User: The target is a bacterial polymerase beta nucleotidyltransferase domain-containing protein, possibly just one domain of it: MAIEERIRRQIMEIMRKNPEVLRVTLFGSRARGDESARSDIDLAVKAPALSQRKWLELVMSLEQMDTLLPIDVVRWEEAPTDLKSKITQEGKVLYERS

The starting antibody Fv is: VH: QVQLQESGPGLVKPSETLSLTCTVSGFSIRYGIWHWVRQAPGKGLEWLGVISGGGSTLYNTPFTSRLTISVDTSKNQFSLKLSSVTAADTAVYYCARTADAGTLHWGQGTLVTVSS VL: EIVLTQSPDFQSVTPKEKVTITCRASQSVGKDLHWYQQKPDQSPKLLIKHASTLQSGIPSRFSGSGSGTDFTLTINSLEAEDAATYYCQQSNSALYTFGQGTKLEIK

Where do they meet?

Expert: The site is largely a target helix running through Q52 to Q64, the loop after it, and a strand around D72 and V73, with E78 nearby. Heavy-chain Y31 rests against target D72 and V73, and heavy-chain I33 against target L56 and V59. Heavy-chain S56 and T57 hydrogen-bond to target E78 and Q52, respectively. Light-chain S93 hydrogen-bonds to target R53, and light-chain Y96 lies against target M60.

Numbering is sequential along each chain. All structures and outcomes here are computed predictions of the interface, not measurements.

User: What happens with heavy-chain G to D at position 54 and light-chain A to R at position 94?

Expert: Predicted affinity decreases sharply. Heavy-chain G54, in CDR-H2, sits beside target E78, and light-chain A94, in CDR-L3, grazes target R53 and its neighbours. Both mutations could bring like charges together, but no reliable pose emerges to confirm this.

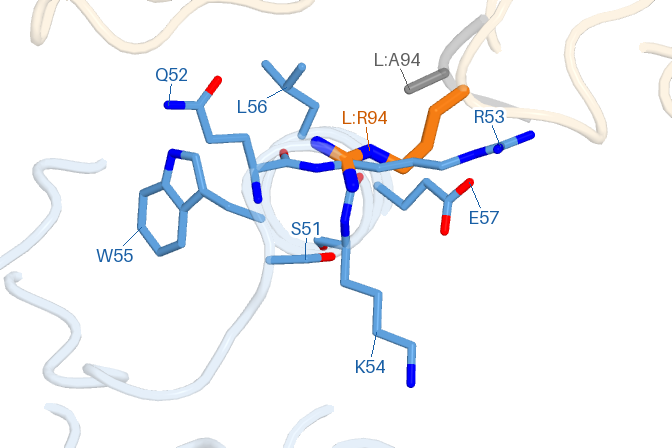
Light-chain A to R at position 94 is overlaid on the earlier pose near target R53 and E57, with the old side chain gray, the new one orange and target residues blue. Only one of the repeated predictions is pictured each time, with dashes for its possible hydrogen bonds; a bond that most other predictions lack is treated as absent in the text.

User: And heavy-chain S to F at position 52 with light-chain S to Y at position 93?

Expert: This design is far inferior by the score. Heavy-chain S52 lies close to target W55, L56 and E78, and light-chain S93 bonds to target R53. Aromatic rings may be too bulky here, though the mutant's placement is uncertain.

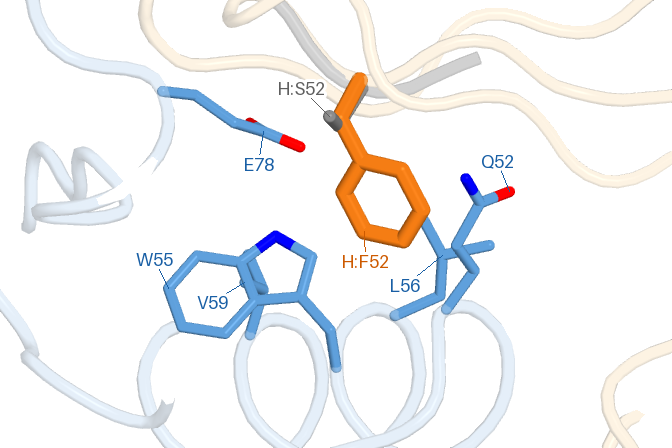
Heavy-chain S to F at position 52, overlaid on the earlier pose near target W55, L56 and E78.

User: What about heavy-chain G to K at position 32 and S to N at position 56?

Expert: The pair is predicted to impair binding. Heavy-chain G32 has no stable contact, whereas heavy-chain S56 engages target Q52 and E78. Without a dependable new pose, the cause stays open.

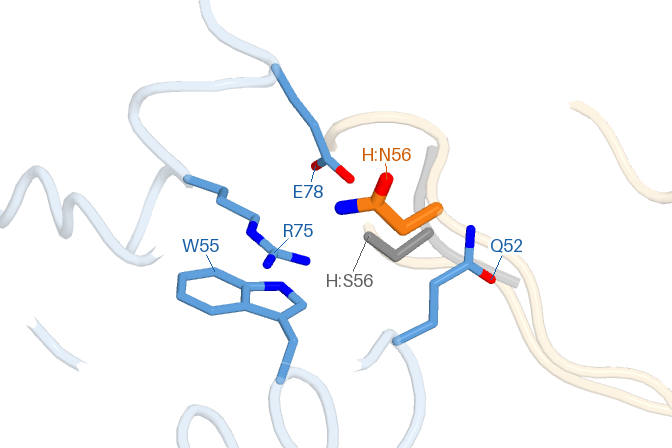
Heavy-chain S to N at position 56, overlaid on the earlier pose near target Q52 and E78.

User: How do heavy-chain A to Y at position 101 and light-chain D to Y at position 32 fare?

Expert: Predicted affinity increases, and this becomes the baseline. Both tyrosines, in CDR-H3 and CDR-L1, only brush target Q64, as the alanine does; the aspartate has no lasting contact. Elsewhere, heavy-chain L58 now meets target R53 and light-chain A94 meets target E57, so the benefit may be indirect.

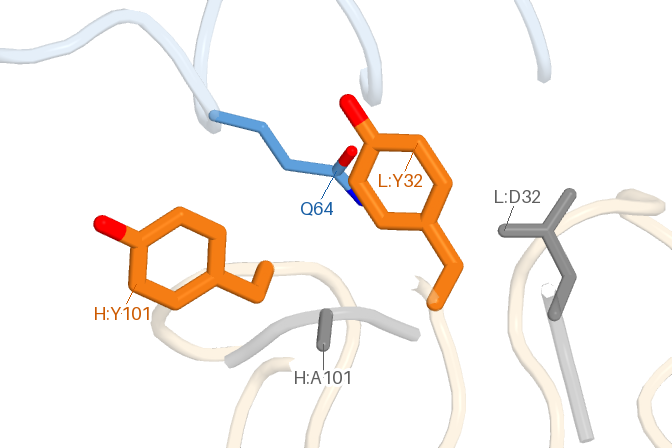
Heavy-chain A to Y at position 101 and light-chain D to Y at position 32, near target Q64.

User: What of light-chain Y to D at position 32 and Y to I at position 96?

Expert: They are predicted to impair binding severely. They remove rings beside target Q64 and M60, respectively, which may weaken the hold on the helix, but the complex cannot be modelled confidently.

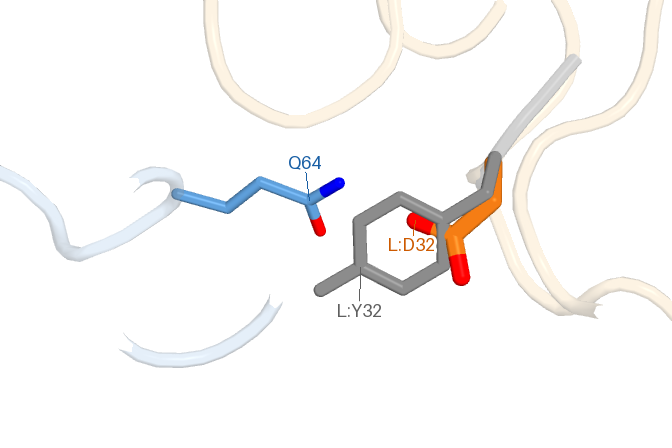
Light-chain Y to D at position 32, overlaid on the earlier pose near target Q64.

User: And heavy-chain R to S at position 30 with I to V at position 33?

Expert: This design is far superior by the score and becomes the baseline. In CDR-H1, serine trades arginine's faint contact with target L83 for faint ones with V73, V74 and P80. Valine keeps isoleucine's hydrophobic partners, target L56 and V59, and adds M60.

Heavy-chain F27 also gains target D72, and heavy-chain Y31 gains target F27 and L83, although light-chain contacts with target R53 and E57 fade. Smaller side chains may let the loop settle closer, but neither mutation can be credited alone.

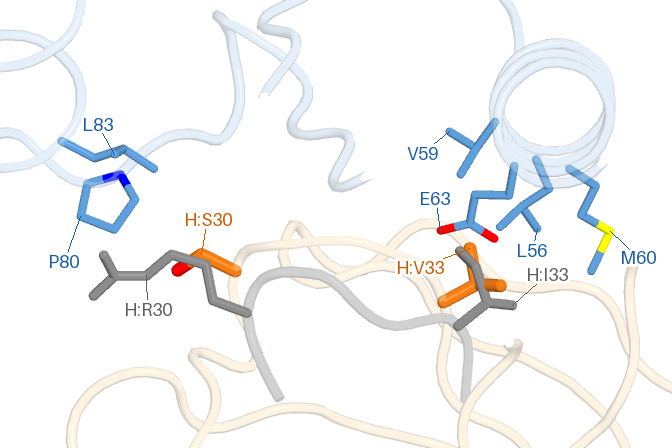
Heavy-chain I to V at position 33 and R to S at position 30, near target L56, V59, M60 and P80.

User: What follows from heavy-chain G to E at position 54 and G to S at position 102?

Expert: Predicted affinity decreases greatly. In this baseline, the backbone of heavy-chain G54 hydrogen-bonds to target E78, and heavy-chain G102 skims target Q64. Glutamate may repel target E78, though the new pose is too uncertain to tell.

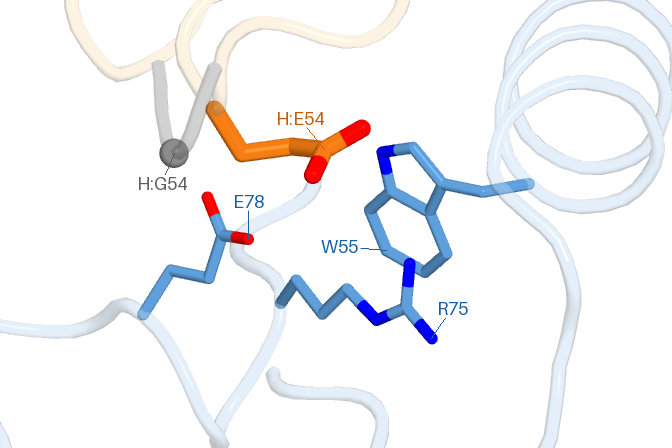
Heavy-chain G to E at position 54, near target W55, R75 and E78.

User: How about heavy-chain D to S at position 100 and light-chain A to W at position 94?

Expert: They are predicted to improve binding, and both join the baseline. Serine, like aspartate, only grazes target E63, T67 and L68, but it removes a negative charge near a glutamate. Tryptophan replaces alanine's marginal contacts by lying against target R53 and E57, whose long side chains can support a broad ring.

The backbone of heavy-chain V33 gains a hydrogen bond to target E63, and heavy-chain L58 reaches target L56. These gains apparently outweigh contacts lost at target L83, L68 and Q64.

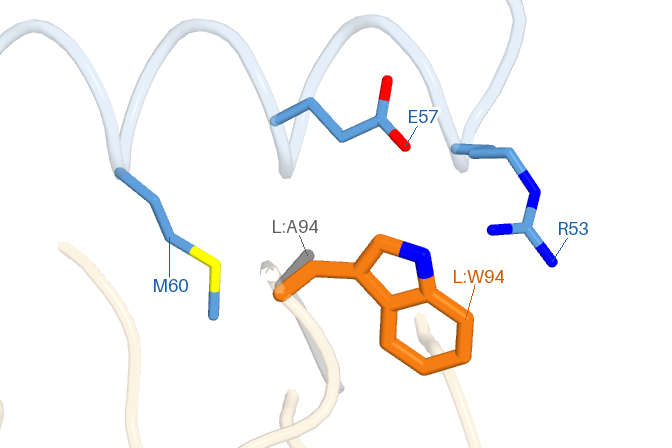
Light-chain A to W at position 94, near target R53, E57 and M60.

User: And heavy-chain T to N at position 57 with light-chain Y to N at position 96?

Expert: Predicted affinity is essentially unchanged, so the baseline stays. Heavy-chain position 57 still bonds to target Q52 through its backbone, which either residue can supply. Light-chain Y96 by now only skims target Q64, so asparagine's lack of contact may cost little.

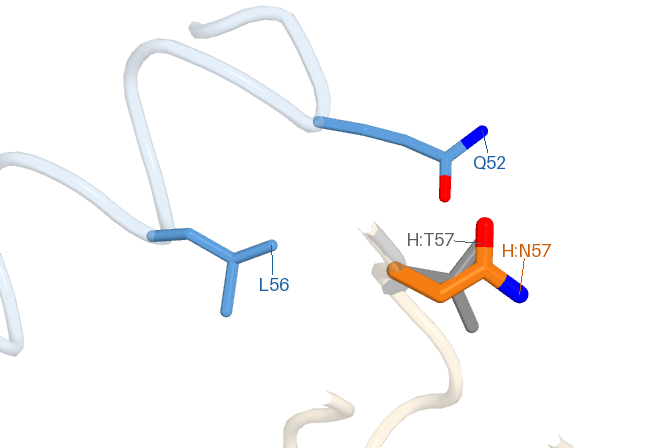
Heavy-chain T to N at position 57, near target Q52 and L56.

User: What about heavy-chain G to E at position 32 and S to N at position 56?

Expert: By the score, this is much inferior. The antibody docks differently, losing the backbone-to-backbone hydrogen bond between heavy-chain G32 and target V73. Heavy-chain position 56 leaves target Q52 and L56 and bonds to E63. Glycine may be what permits a close approach to the strand.

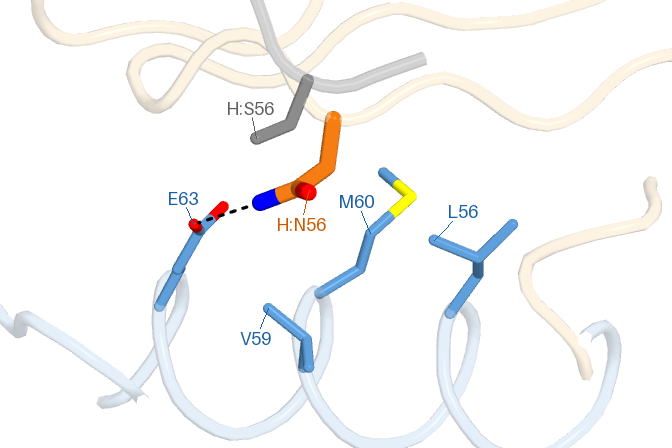
Heavy-chain S to N at position 56 near target M60 and E63, with the old antibody overlaid on the new pose.

User: How do heavy-chain G to S at position 102 and light-chain Y to D at position 32 compare?

Expert: Predicted affinity decreases steeply. Serine sits more firmly against target Q64 than glycine does. However, light-chain Y32 now covers that glutamine and hydrogen-bonds to its backbone, while the shorter aspartate hardly reaches it. Heavy-chain V33 also loses target M60 and E63, and these losses plausibly dominate.

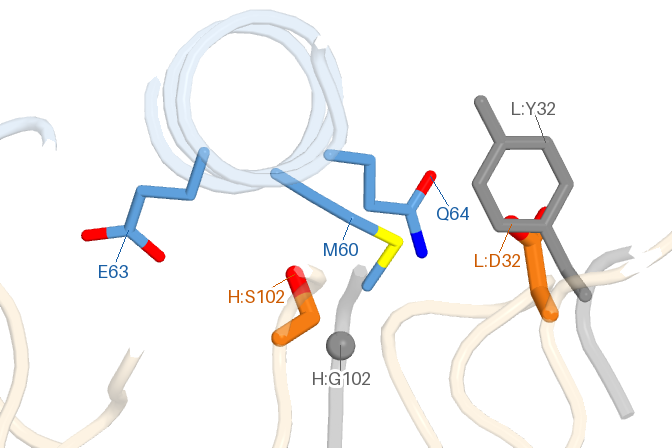
Heavy-chain G to S at position 102 and light-chain Y to D at position 32, near target E63 and Q64.

User: And heavy-chain G to Y at position 54 with L to Y at position 58?

Expert: The design is far inferior by the score. The first tyrosine makes fuller contact with target E78 than glycine does; the second keeps target R53 but loses leucine's hydrophobic contact with L56. Light-chain W94 picks up target L56, while heavy-chain V33 loses its bond to target E63. These trades do not clearly explain so large a drop.

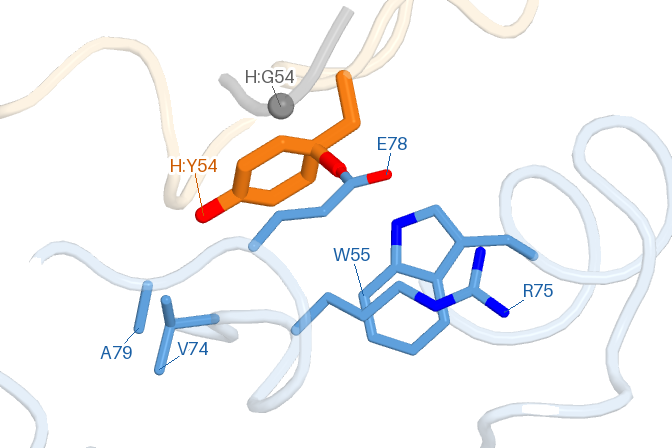
Heavy-chain G to Y at position 54, near target W55, R75 and E78.

User: What of heavy-chain G to N at position 54 and L to T at position 58?

Expert: They are predicted to impair binding greatly. Asparagine adds hydrogen bonds to target Q52 and E78, but the shorter threonine gives up target R53 and most contact with L56. Heavy-chain Y31 loses target F27 and D72, and heavy-chain G32 loses target V73. The new bonds seem a poor exchange for this loosening of CDR-H1.

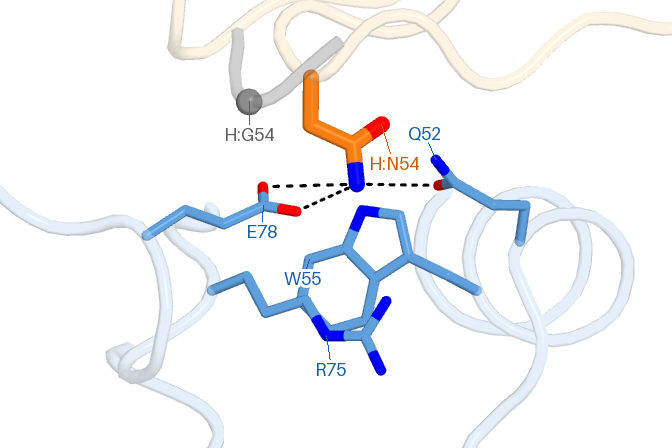
Heavy-chain G to N at position 54, near target Q52 and E78.

User: What happens with heavy-chain R to K at position 97 and G to N at position 102?

Expert: Predicted affinity decreases markedly. Lysine preserves the salt bridge to target D72. Asparagine replaces glycine's slight contact with target Q64 by pressing against M60 and E63 and bonding to the M60 backbone. Heavy-chain V33 loses those same partners, suggesting displacement, and heavy-chain Y31 loses target V74. New backbone bonds elsewhere apparently do not compensate.

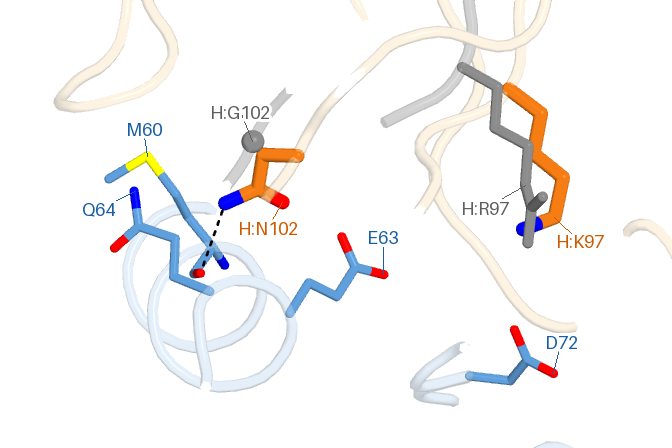
Heavy-chain G to N at position 102 and R to K at position 97, near target M60, E63 and D72.

User: And heavy-chain V to L at position 50 with S to E at position 52?

Expert: This is greatly inferior by the score. Leucine meets target R53 instead of valine's partner M60. Glutamate, replacing a lightly engaged serine, forms a salt bridge with target R53 and bonds to the backbone of Q52 and R53. The pose changes, perhaps because the larger side chains do not fit the baseline arrangement.

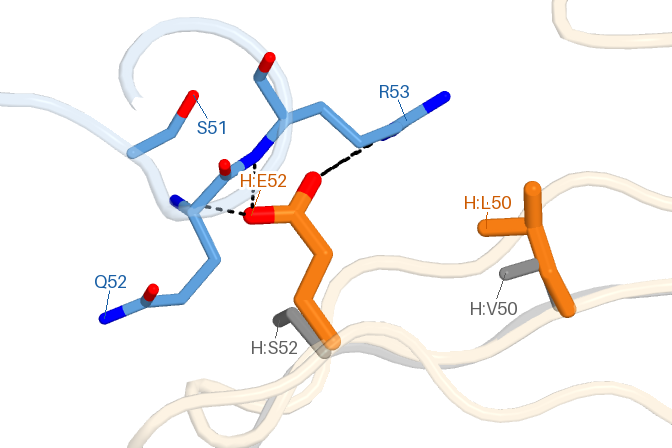
Heavy-chain S to E at position 52 and V to L at position 50 near target Q52 and R53, with the old antibody overlaid on the new pose.

User: How about light-chain Y to D at position 32 and N to D at position 92?

Expert: The pair is predicted to impair binding heavily. Light-chain position 92 has no stable contact either way, while position 32 loses its hold on target Q64, and heavy-chain V33 loses target M60. The missing tyrosine is the likelier cause, though added negative charge may contribute.

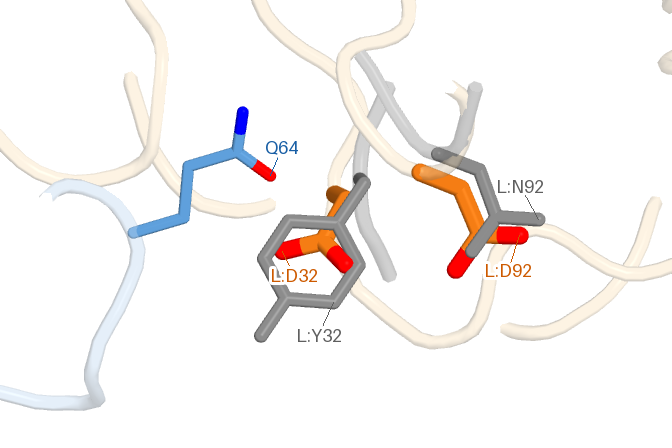
Light-chain Y to D at position 32 and N to D at position 92, with target Q64.

User: And heavy-chain Y to L at position 101 with light-chain W to Q at position 94?

Expert: Predicted affinity decreases. Heavy-chain Y101 lies against target D66 and T67 and hydrogen-bonds to D66; leucine, lacking the ring and hydroxyl, keeps only the D66 packing. Glutamine retains target E57 but swaps R53 for M60, and heavy-chain L58 loses target L56. Either ring could account for the difference.

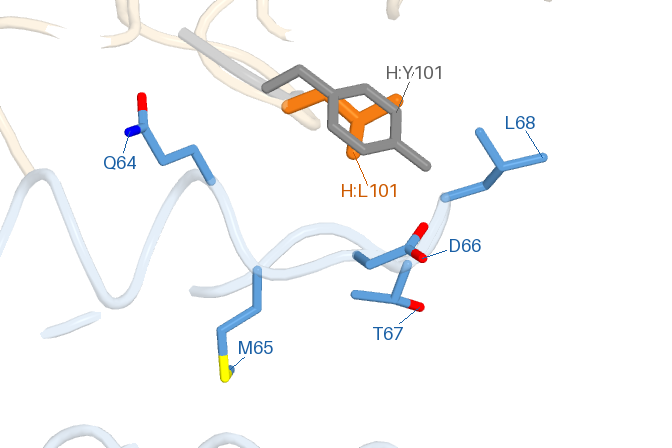
Heavy-chain Y to L at position 101, near target D66 and T67.

User: Which design is best overall?

Expert: The standing baseline, far superior to the start by the score: VH: QVQLQESGPGLVKPSETLSLTCTVSGFSISYGVWHWVRQAPGKGLEWLGVISGGGSTLYNTPFTSRLTISVDTSKNQFSLKLSSVTAADTAVYYCARTASYGTLHWGQGTLVTVSS VL: EIVLTQSPDFQSVTPKEKVTITCRASQSVGKYLHWYQQKPDQSPKLLIKHASTLQSGIPSRFSGSGSGTDFTLTINSLEAEDAATYYCQQSNSWLYTFGQGTKLEIK

Its heavy-chain mutations are R to S at position 30, I to V at position 33, D to S at position 100 and A to Y at position 101. Its light-chain mutations are D to Y at position 32 and A to W at position 94. Its interface is predicted with confidence.

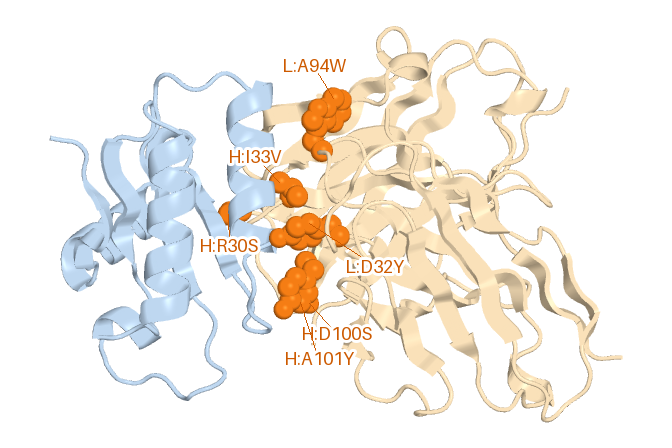
The whole complex, with the target pale blue, the antibody pale orange and side chains that differ from the start as orange spheres.

User: What does this target want from a binder?

Expert: At the strand, the predictions favor aromatic heavy-chain F27 and Y31 against target D72, heavy-chain G32 bonding backbone to backbone with target V73, and positive heavy-chain R97 paired with target D72. Along the helix, they favor compact hydrophobic heavy-chain V33, V50 and L58 over target L56, V59 and M60, with small heavy-chain S56 and the backbone of position 57 at target Q52. Around these, they favor rings: light-chain W94 on target R53 and E57, light-chain Y32 on target Q64, and heavy-chain Y101 on target D66 and T67.

They disfavor enlarging heavy-chain G32, S52, G54 or G102, or putting aspartate at light-chain position 32, although paired mutations leave individual blame uncertain. Extra hydrogen bonds are not predicted to help when CDR-H1 loses its grip.